Design review of a minibinder against a bacterial Fe-S oxidoreductase

The target is a bacterial Fe-S oxidoreductase, or possibly one domain of it.

Target sequence: MAAKEVLCVRCAGKGKTCCQGTEVYVTLGDVGRICRQTGATHFTELAPVFNPVYSDQSHDPVWQAYVFRRDGRRRVLKRSPSGDCTFLTTTGCRLPMEVRPLVCRLFPFSYTSGGIGPEFDPGCPVSLLEPGESLIDALHMSPDQAHEWHRKLYEEILFDGDDYWPDLRLAI

The binder is a three-helix miniprotein of 67 residues.

Starting sequence: SEPTLEELLEEAKKRMPQEEFEAVVRDMQRRLEEVQSNPDFEELKRRHRALKAESKALLQRLIAENA

Co-folded model of the target and the binder:
């Protein structure tokens, strides 16, 4: 059989992607990579958690300590008025994998600072998997790549806690 | 013990003429955006830390000059 389309493309074809109505945390490293690739500015915002599913970080003290600012906000991708990610297209994310936010590269795996866990985010449409198809294969992901993305994510999270900046637009 | 950047911005805002304060903040924002567009994370980190230190030092000087 020919290789199946990556799961994200299958999801985009169904109009039910993780990029619709999701709150995507981005690191400063993600900002730099996306800006270089796209020339875009102003594609992030500081937002509080709206969906409680994103507030359940009690089992990951590093995430709790470094991702959330003192006011409870964190840097996330802006959404269109319809709730879609600005980089979502009819064929999935238009960003190359190496430019995508690290959390997007790791979706739908669960993880903490201690590593990648065995459980998947319940928002992942595993119903689109073929019988016998593994999620890793469907995502075209290798275990080594996932571990490298995880390592990079937590390195960049720790820097977010070190380099706090107020929203300068609000200072004026 | 060291004041935060936010605290320095609030104090500078109180002491400086409005136009001068706004010009300082706009320049800080422009420089921050330049740093944050760098795809090299090690260089981004270095420049981010340097810009923060420079900005705090500038605000402390401006606060003192407008005491």
């Amino acid at each position: 059989m020919a290789a199946k389309e990556v799961l994200c493309v299958r999801c985009a074809g169904k109009g039910k992607t993780c990029c619709q109505g999701t709150e995507v945390y981005v690191t400063l490293g993600d900002v730099g990579r996306i800006c270089r690739q796209t020339g875009a500015t102003h594609f992030t915002e500081l937002a509080p958690v709206f969906n409680p599913v994103y507030s359940d970080q009690s089992h990951d003290p590093v995430w709790q300590a470094y991702v959330f600012r003192r006011d409870g906000r964190r840097r996330v991708l802006k959404r269109s008025p319809s709730g879609d990610c600005t980089f979502l297209t009819t064929t999935g994310c238009r960003l190359p994998m190496e430019v995508r936010p690290l959390v997007c590269r790791l979706f739908p795996f669960s993880y903490t600072s201690g590593g990648i866990g065995p459980e998947f985010d319940p928002g992942c449409p595993v119903s689109l998997l073929e019988p016998g198809e593994s999620l890793i294969d469907a995502l075209h992901m290798s275990p080594d790549q996932a571990h490298e993305w995880h390592r990079k994510l937590y390195e960049e999270i720790l820097f977010d806690g070190d380099d706090y900046w107020p929203d300068l637009r609000l200072a004026i | 013990s060291e004041p935060t950047l936010e605290e320095l911005l609030e104090e500078a805002k109180k002491r400086m003429p409005q136009e001068e304060f706004e010009a300082v903040v706009r320049d800080m924002q422009r420089r921050l955006e330049e740093v944050q567009s760098n795809p090299d994370f090690e260089e981004l980190k270095r420049r981010h830390r340097a810009l923060k230190a420079e900005s705090k030092a500038l605000l402390q000087r401006l606060i003192a000059e407008n005491a």

The starting site centres on the target's C-terminal stretch, where hydrophobic F159, W165, P166, L168 and I172 lie among acidic E155, D162 and D163. Binder helices 1 and 2 cover the target from Y164 onward, while helix 3 runs past F159 and W165. The binder's turn between helices 2 and 3 meets a separate target segment, L28 to R36.

All structures and effects on binding described here come from computation, not from experiment. Each candidate is made from, and compared with, the best design so far, called the working design.

The first candidate is F41L in helix 3, where the phenylalanine rests against target G29, E155, E156 and F159. Under this variant, interaction with the target is predicted to be disfavoured. The binder cannot be placed reliably, which suggests that this arrangement depends on the broad ring.

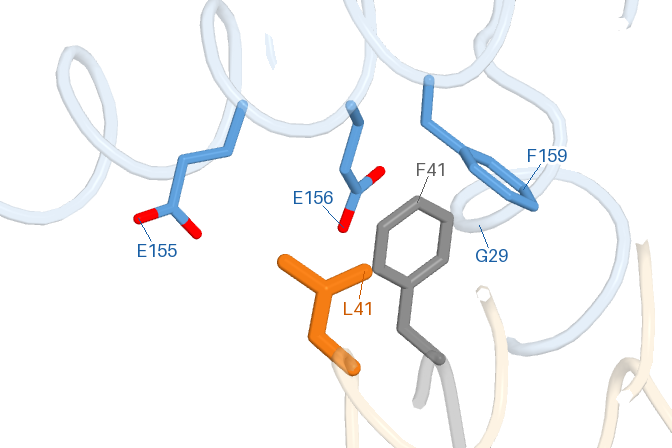
F41L beside target G29, E155, E156 and F159, with the old side chain gray, the new one orange and target residues blue. Dashes in these pictures mark polar contacts in a single prediction; the discussion ignores those that don't recur across predictions.

N38Y changes a residue in the loop before helix 3 that only grazes target G32. With N38Y, the binder likely ranks alongside the working design, and the mutation is not kept. The tyrosine finds no steady partner, and gains and losses of contact elsewhere appear to cancel.

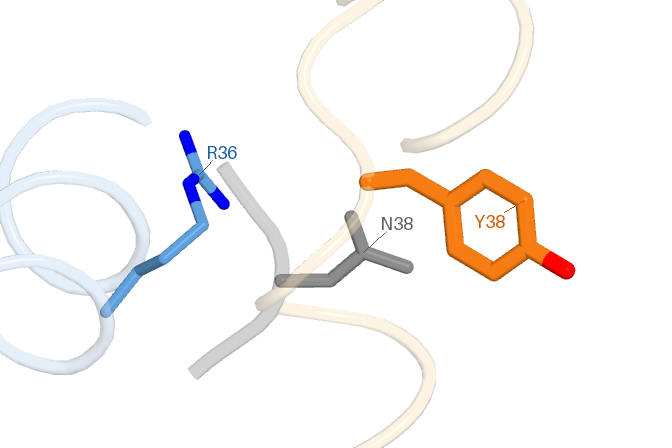
N38Y near target R36.

L5R replaces a helix 1 leucine lying against target W165 and P166. It is expected to weaken binding. No dependable pose emerges, plausibly because a charged side chain makes a poor cover for these rings.

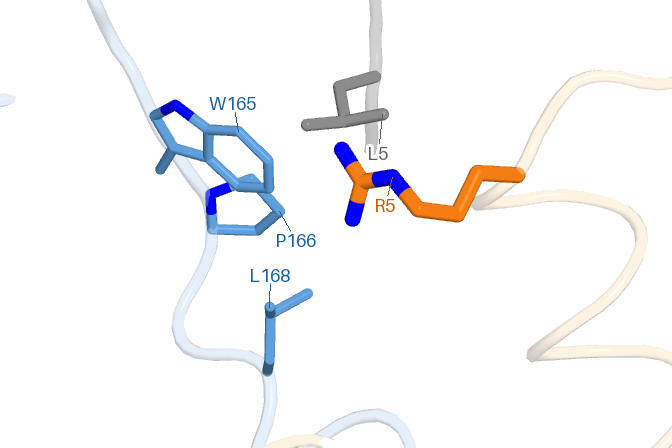
L5R laid onto the earlier pose, with target W165, P166 and L168.

L44M alters a helix 3 leucine in contact with target L28. The predicted interaction is strongly favoured, and L44M enters the working design. Methionine keeps target L28 and also reaches F159. The longer, flexible chain probably fills the hydrophobic space better, outweighing the loss of the salt bridge from binder K45 to target E155.

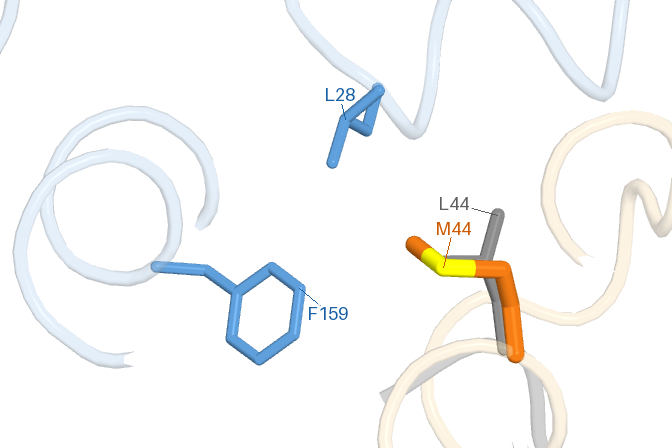
L44M with target L28 and F159.

S37N changes the end of helix 2, where serine touches target C35. The resulting binder likely ranks level with the working design, so serine stays. Asparagine makes the same contact, and its amide seems to add nothing.

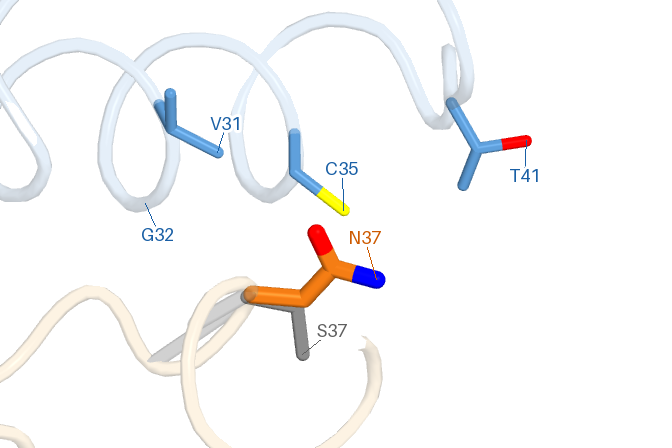
S37N with target V31, G32, C35 and T41.

H48F replaces a helix 3 histidine that sits among target L28, F159, D163 and W165 and hydrogen bonds to the last two. It is expected to weaken binding greatly. The binder's placement becomes uncertain, perhaps because phenylalanine supplies a ring but cannot make those hydrogen bonds.

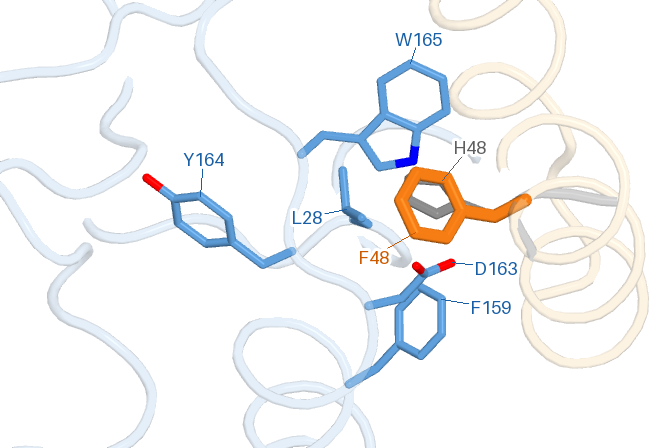
H48F laid onto the earlier pose, with target L28, F159, D163, Y164 and W165.

E6F/Q29L/R49L alters every helix. Binder E6 forms a salt bridge with target R70 and touches Y164 and P166, while binder Q29 meets target L168. Binder R49 lies on target F159, pairs with D162 and has a backbone hydrogen bond with D163. Under this variant, the modelled interaction is strongly disfavoured, and no clear pose remains. Losing the charge pairs is a plausible cause, though the mutations cannot be separated.

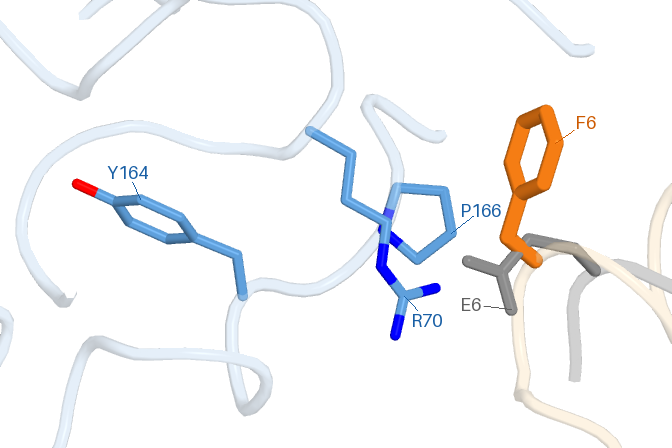
The E6F mutation with target R70, Y164 and P166.

K13G/R26A/F41D also spans the three helices. Binder K13 hydrogen bonds to the backbone of target A171, R26 brushes target I172, and F41 contacts target G29, E156 and F159. This binder likely ranks far below the working design. Its pose is unresolved. Aspartate near an acidic surface and glycine within a helix could each contribute.

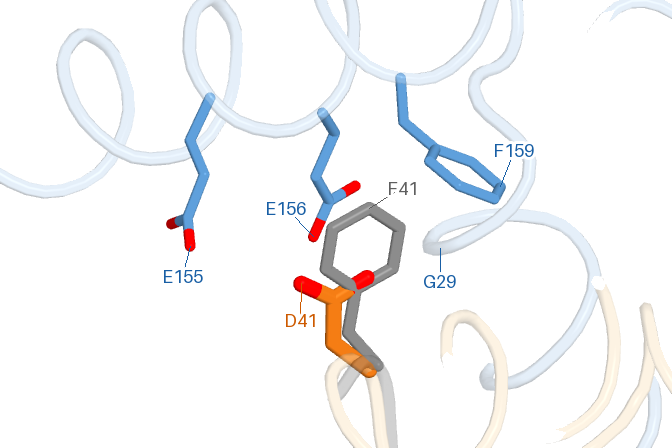
The F41D mutation laid onto the earlier pose, with target G29, E155, E156 and F159.

K45I replaces a helix 3 lysine lying along target F159. It is expected to weaken binding sharply. The complex is no longer modelled with confidence; short, branched isoleucine may be unable to follow the lysine's path in this arrangement.

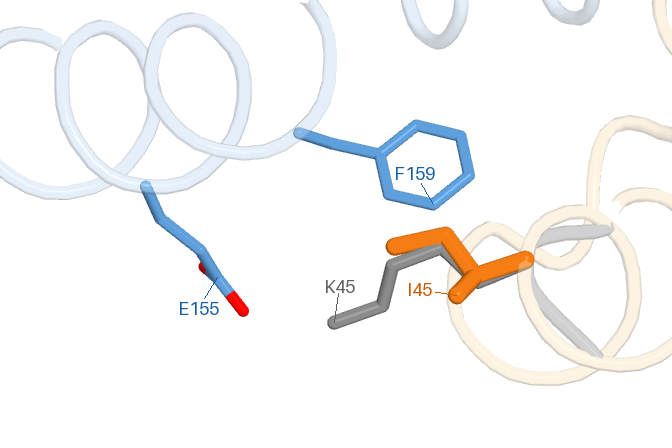
K45I laid onto the earlier pose, with target E155 and F159.

L9R/F21M/E22M changes helices 1 and 2. Binder L9 lightly touches target P166 and L168, F21 meets target A171, and E22 meets target I172. Interaction is predicted to be heavily disfavoured. There is no reliable pose to inspect, but a charge beside the nonpolar target tail or the loss of an aromatic ring could be responsible.

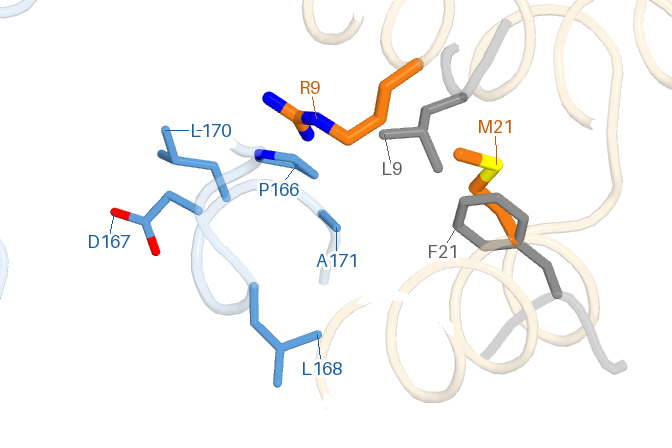
L9R and F21M with target P166, D167, L168, L170 and A171.

S55Y enlarges a helix 3 residue at the edge of target W165. With S55Y, the binder likely falls far below the working design. It has no settled placement, possibly because tyrosine crowds the binder residues already around that tryptophan.

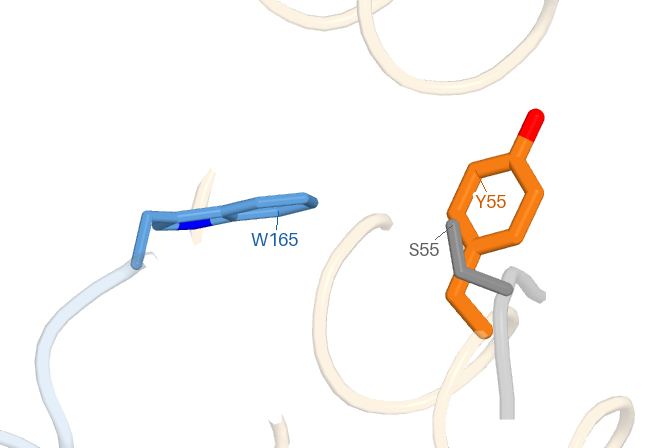
S55Y beside target W165.

R49N shortens the helix 3 arginine that contacts target F159, D162 and D163. It is expected to weaken binding considerably. Asparagine only skims target F159 and loses the salt bridge to D162. The bridges from binder E6 to target R70 and binder K52 to target D163 also disappear, so arginine's reach and charge may support a wider polar network.

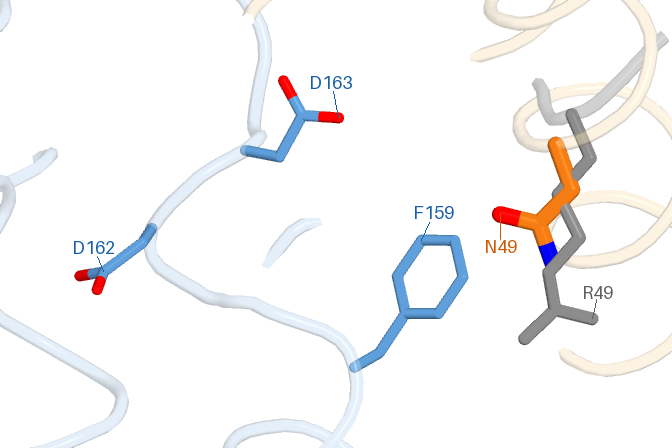
R49N with target F159, D162 and D163.

E6H replaces the helix 1 glutamate that pairs with target R70 and rests on Y164 and P166. The computed interaction is strongly disfavoured. Histidine retains just a glancing contact with target P166, and binder R49 and K52 lose polar links to target D163. Glutamate's charge and length probably help seat this end of the interface.

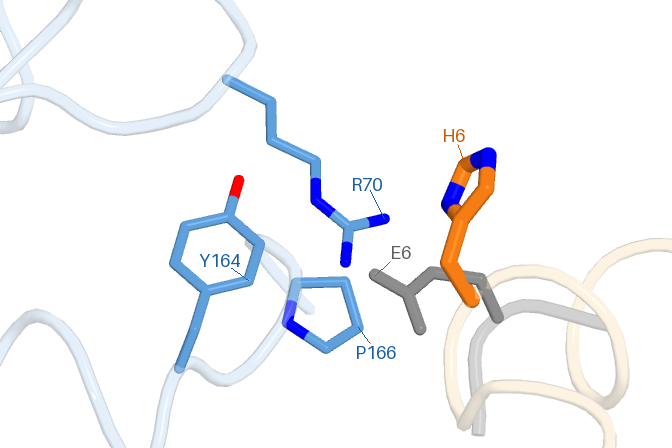
E6H with target R70, Y164 and P166.

N38E returns to the binder loop residue that grazes target G32. With N38E, the binder likely ranks above the working design, and the mutation is carried forward with L44M. Glutamate makes the same marginal contact, so the contacts do not explain the gain.

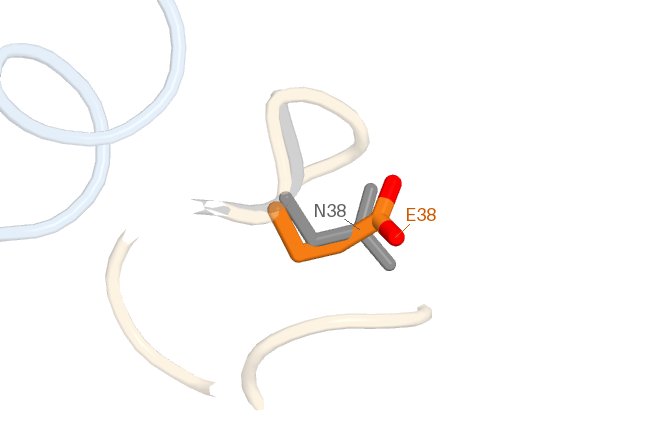
N38E, with no target residue close enough to be drawn.

E6D/K45I/H48F changes the glutamate that meets target R70 and P166, the lysine on target F159, and the histidine bonded to target D163 and W165. It is expected to weaken binding greatly. The pose shifts: binder I45 and F48 meet target L158, F48 also touches target W165, and D6 hydrogen bonds to target Y164. The binder's turn loses its hold on target L28, C35 and R36, and the new contacts apparently fail to compensate.

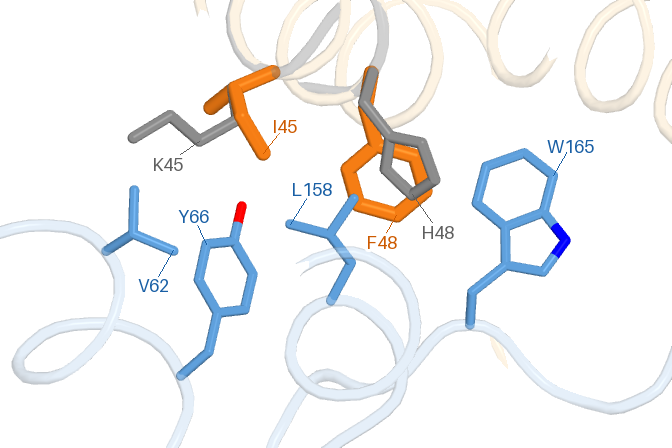
H48F and K45I with target V62, Y66, L158 and W165, the old binder laid onto the new pose.

F41L/K45I/H48F makes the same lysine and histidine replacements and also changes the phenylalanine against target G29, E156 and F159. Under this variant, interaction is predicted to be favoured, and all three mutations join the working design. The pose shifts here too. Binder L41 now meets target Y154, I45 meets target V62 and L158, and F48 nestles among target Y66, L158, F159 and W165.

Each of these mutations ranks worse alone in an earlier background, so the likely explanation is that together they fit a different hydrophobic surface. The preceding candidate differs at both positions 6 and 41, so the comparison does not isolate L41.

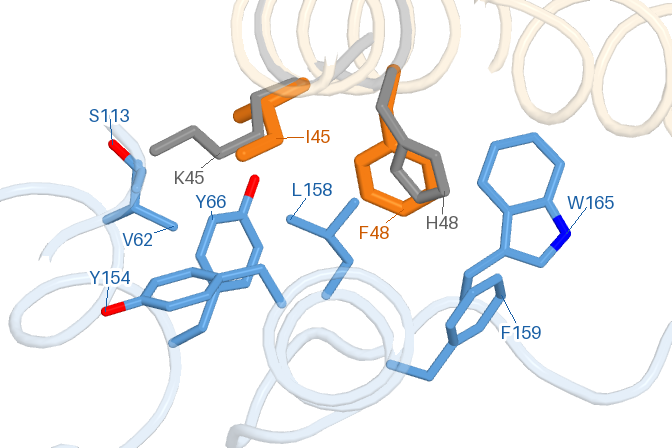
H48F and K45I with target V62, Y66, Y154, L158, F159 and W165, the old binder laid onto the new pose.

Q29T/V35I/L41F pairs two helix 2 mutations with a reversion. Binder Q29 is only just in reach of target L168, V35 has no steady partner, and L41 rests on target Y154. This binder likely ranks far below the working design and cannot be placed with confidence. Phenylalanine may be too bulky for the shifted pose, although the helix 2 changes could also matter.

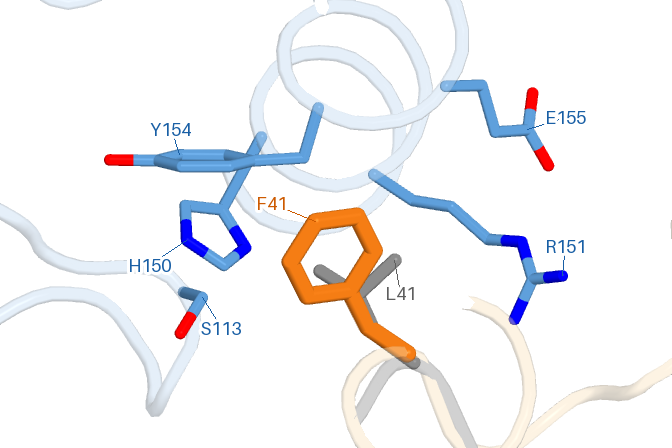
The L41F mutation laid onto the earlier pose, with target S113, H150, R151, Y154 and E155.

E42H/I45V/R49F lies wholly in helix 3. Binder E42 hydrogen bonds to target S113 and the backbone of G114, I45 contacts target V62 and L158, and R49 both touches and hydrogen bonds to target Y66. The combination is expected to weaken binding severely. Binder H42 and V45 hardly reach their partners, while F49 keeps contact with target Y66 without the hydrogen bond. Looser packing and lost polar bonds probably both contribute.

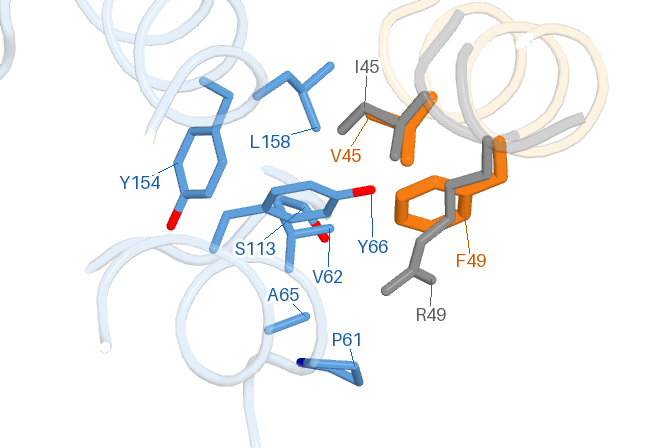
I45V and R49F with target residues including V62, Y66, S113 and L158.

L9Y replaces a helix 1 leucine that now sits against target P166. The predicted interaction is disfavoured, and leucine stays. Tyrosine contacts target L168 and A171 instead, and binder E6 gains packing against target Y164. The larger ring may fit less well than leucine does beside the proline.

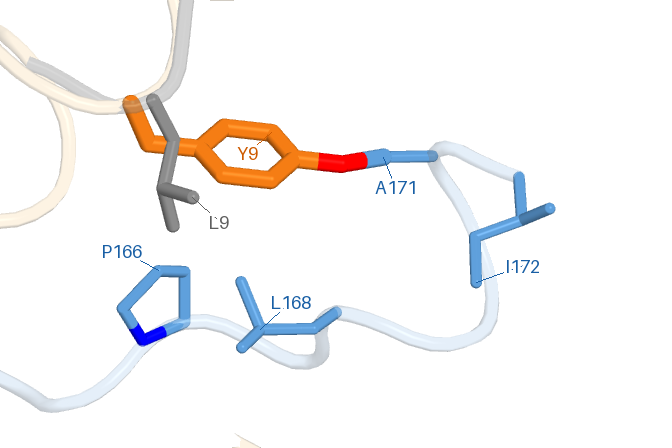
L9Y with target P166, L168, A171 and I172.

The best design overall is N38E/F41L/L44M/K45I/H48F. It is predicted to bind far better than the starting design, and its interface is modelled with confidence.

Final sequence: SEPTLEELLEEAKKRMPQEEFEAVVRDMQRRLEEVQSEPDLEEMIRRFRALKAESKALLQRLIAENA

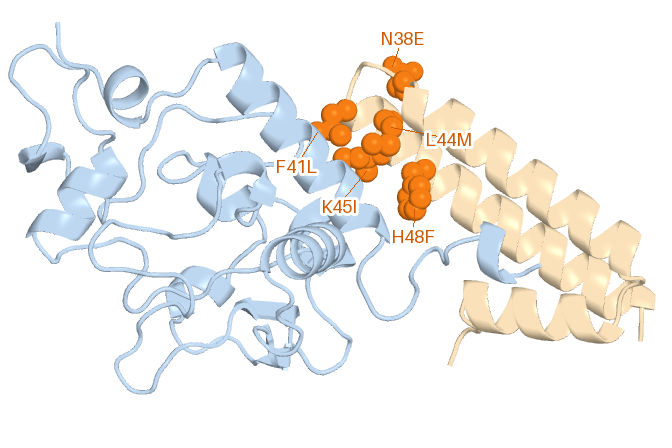
The final complex, with the target pale blue, the binder pale orange and side chains that differ from the start as orange spheres.

The predictions favour a binder that surrounds target W165 and the adjoining tail with nonpolar side chains. Binder L5, M28, L32, F48 and L51 gather around the tryptophan, while L9 covers target P166 and V25 covers target L168 and I172. Along helix 3, the favoured face has methionine at 44 against target E155 and L158, together with leucine at 41, isoleucine at 45 and phenylalanine at 48, which span target Y154, V62, L158, Y66 and F159. Those last three are supported only as a set.

Around this core, the models prefer long polar side chains: binder E6 at target Y164, E42 at target S113 and G114, R49 at target Y66, and K52 and K56 at target D163. Single mutations support this only for positions 6 and 49, and only in the earlier pose. Glutamate at binder position 38 is also favoured, without a clear structural reason. The predictions argue against arginine at binder position 5, tyrosine at 9 or 55, and giving up the charged side chains at 6 and 49. They also caution against dismissing a helix 3 mutation on its single result, since its value can change with its neighbours and the pose.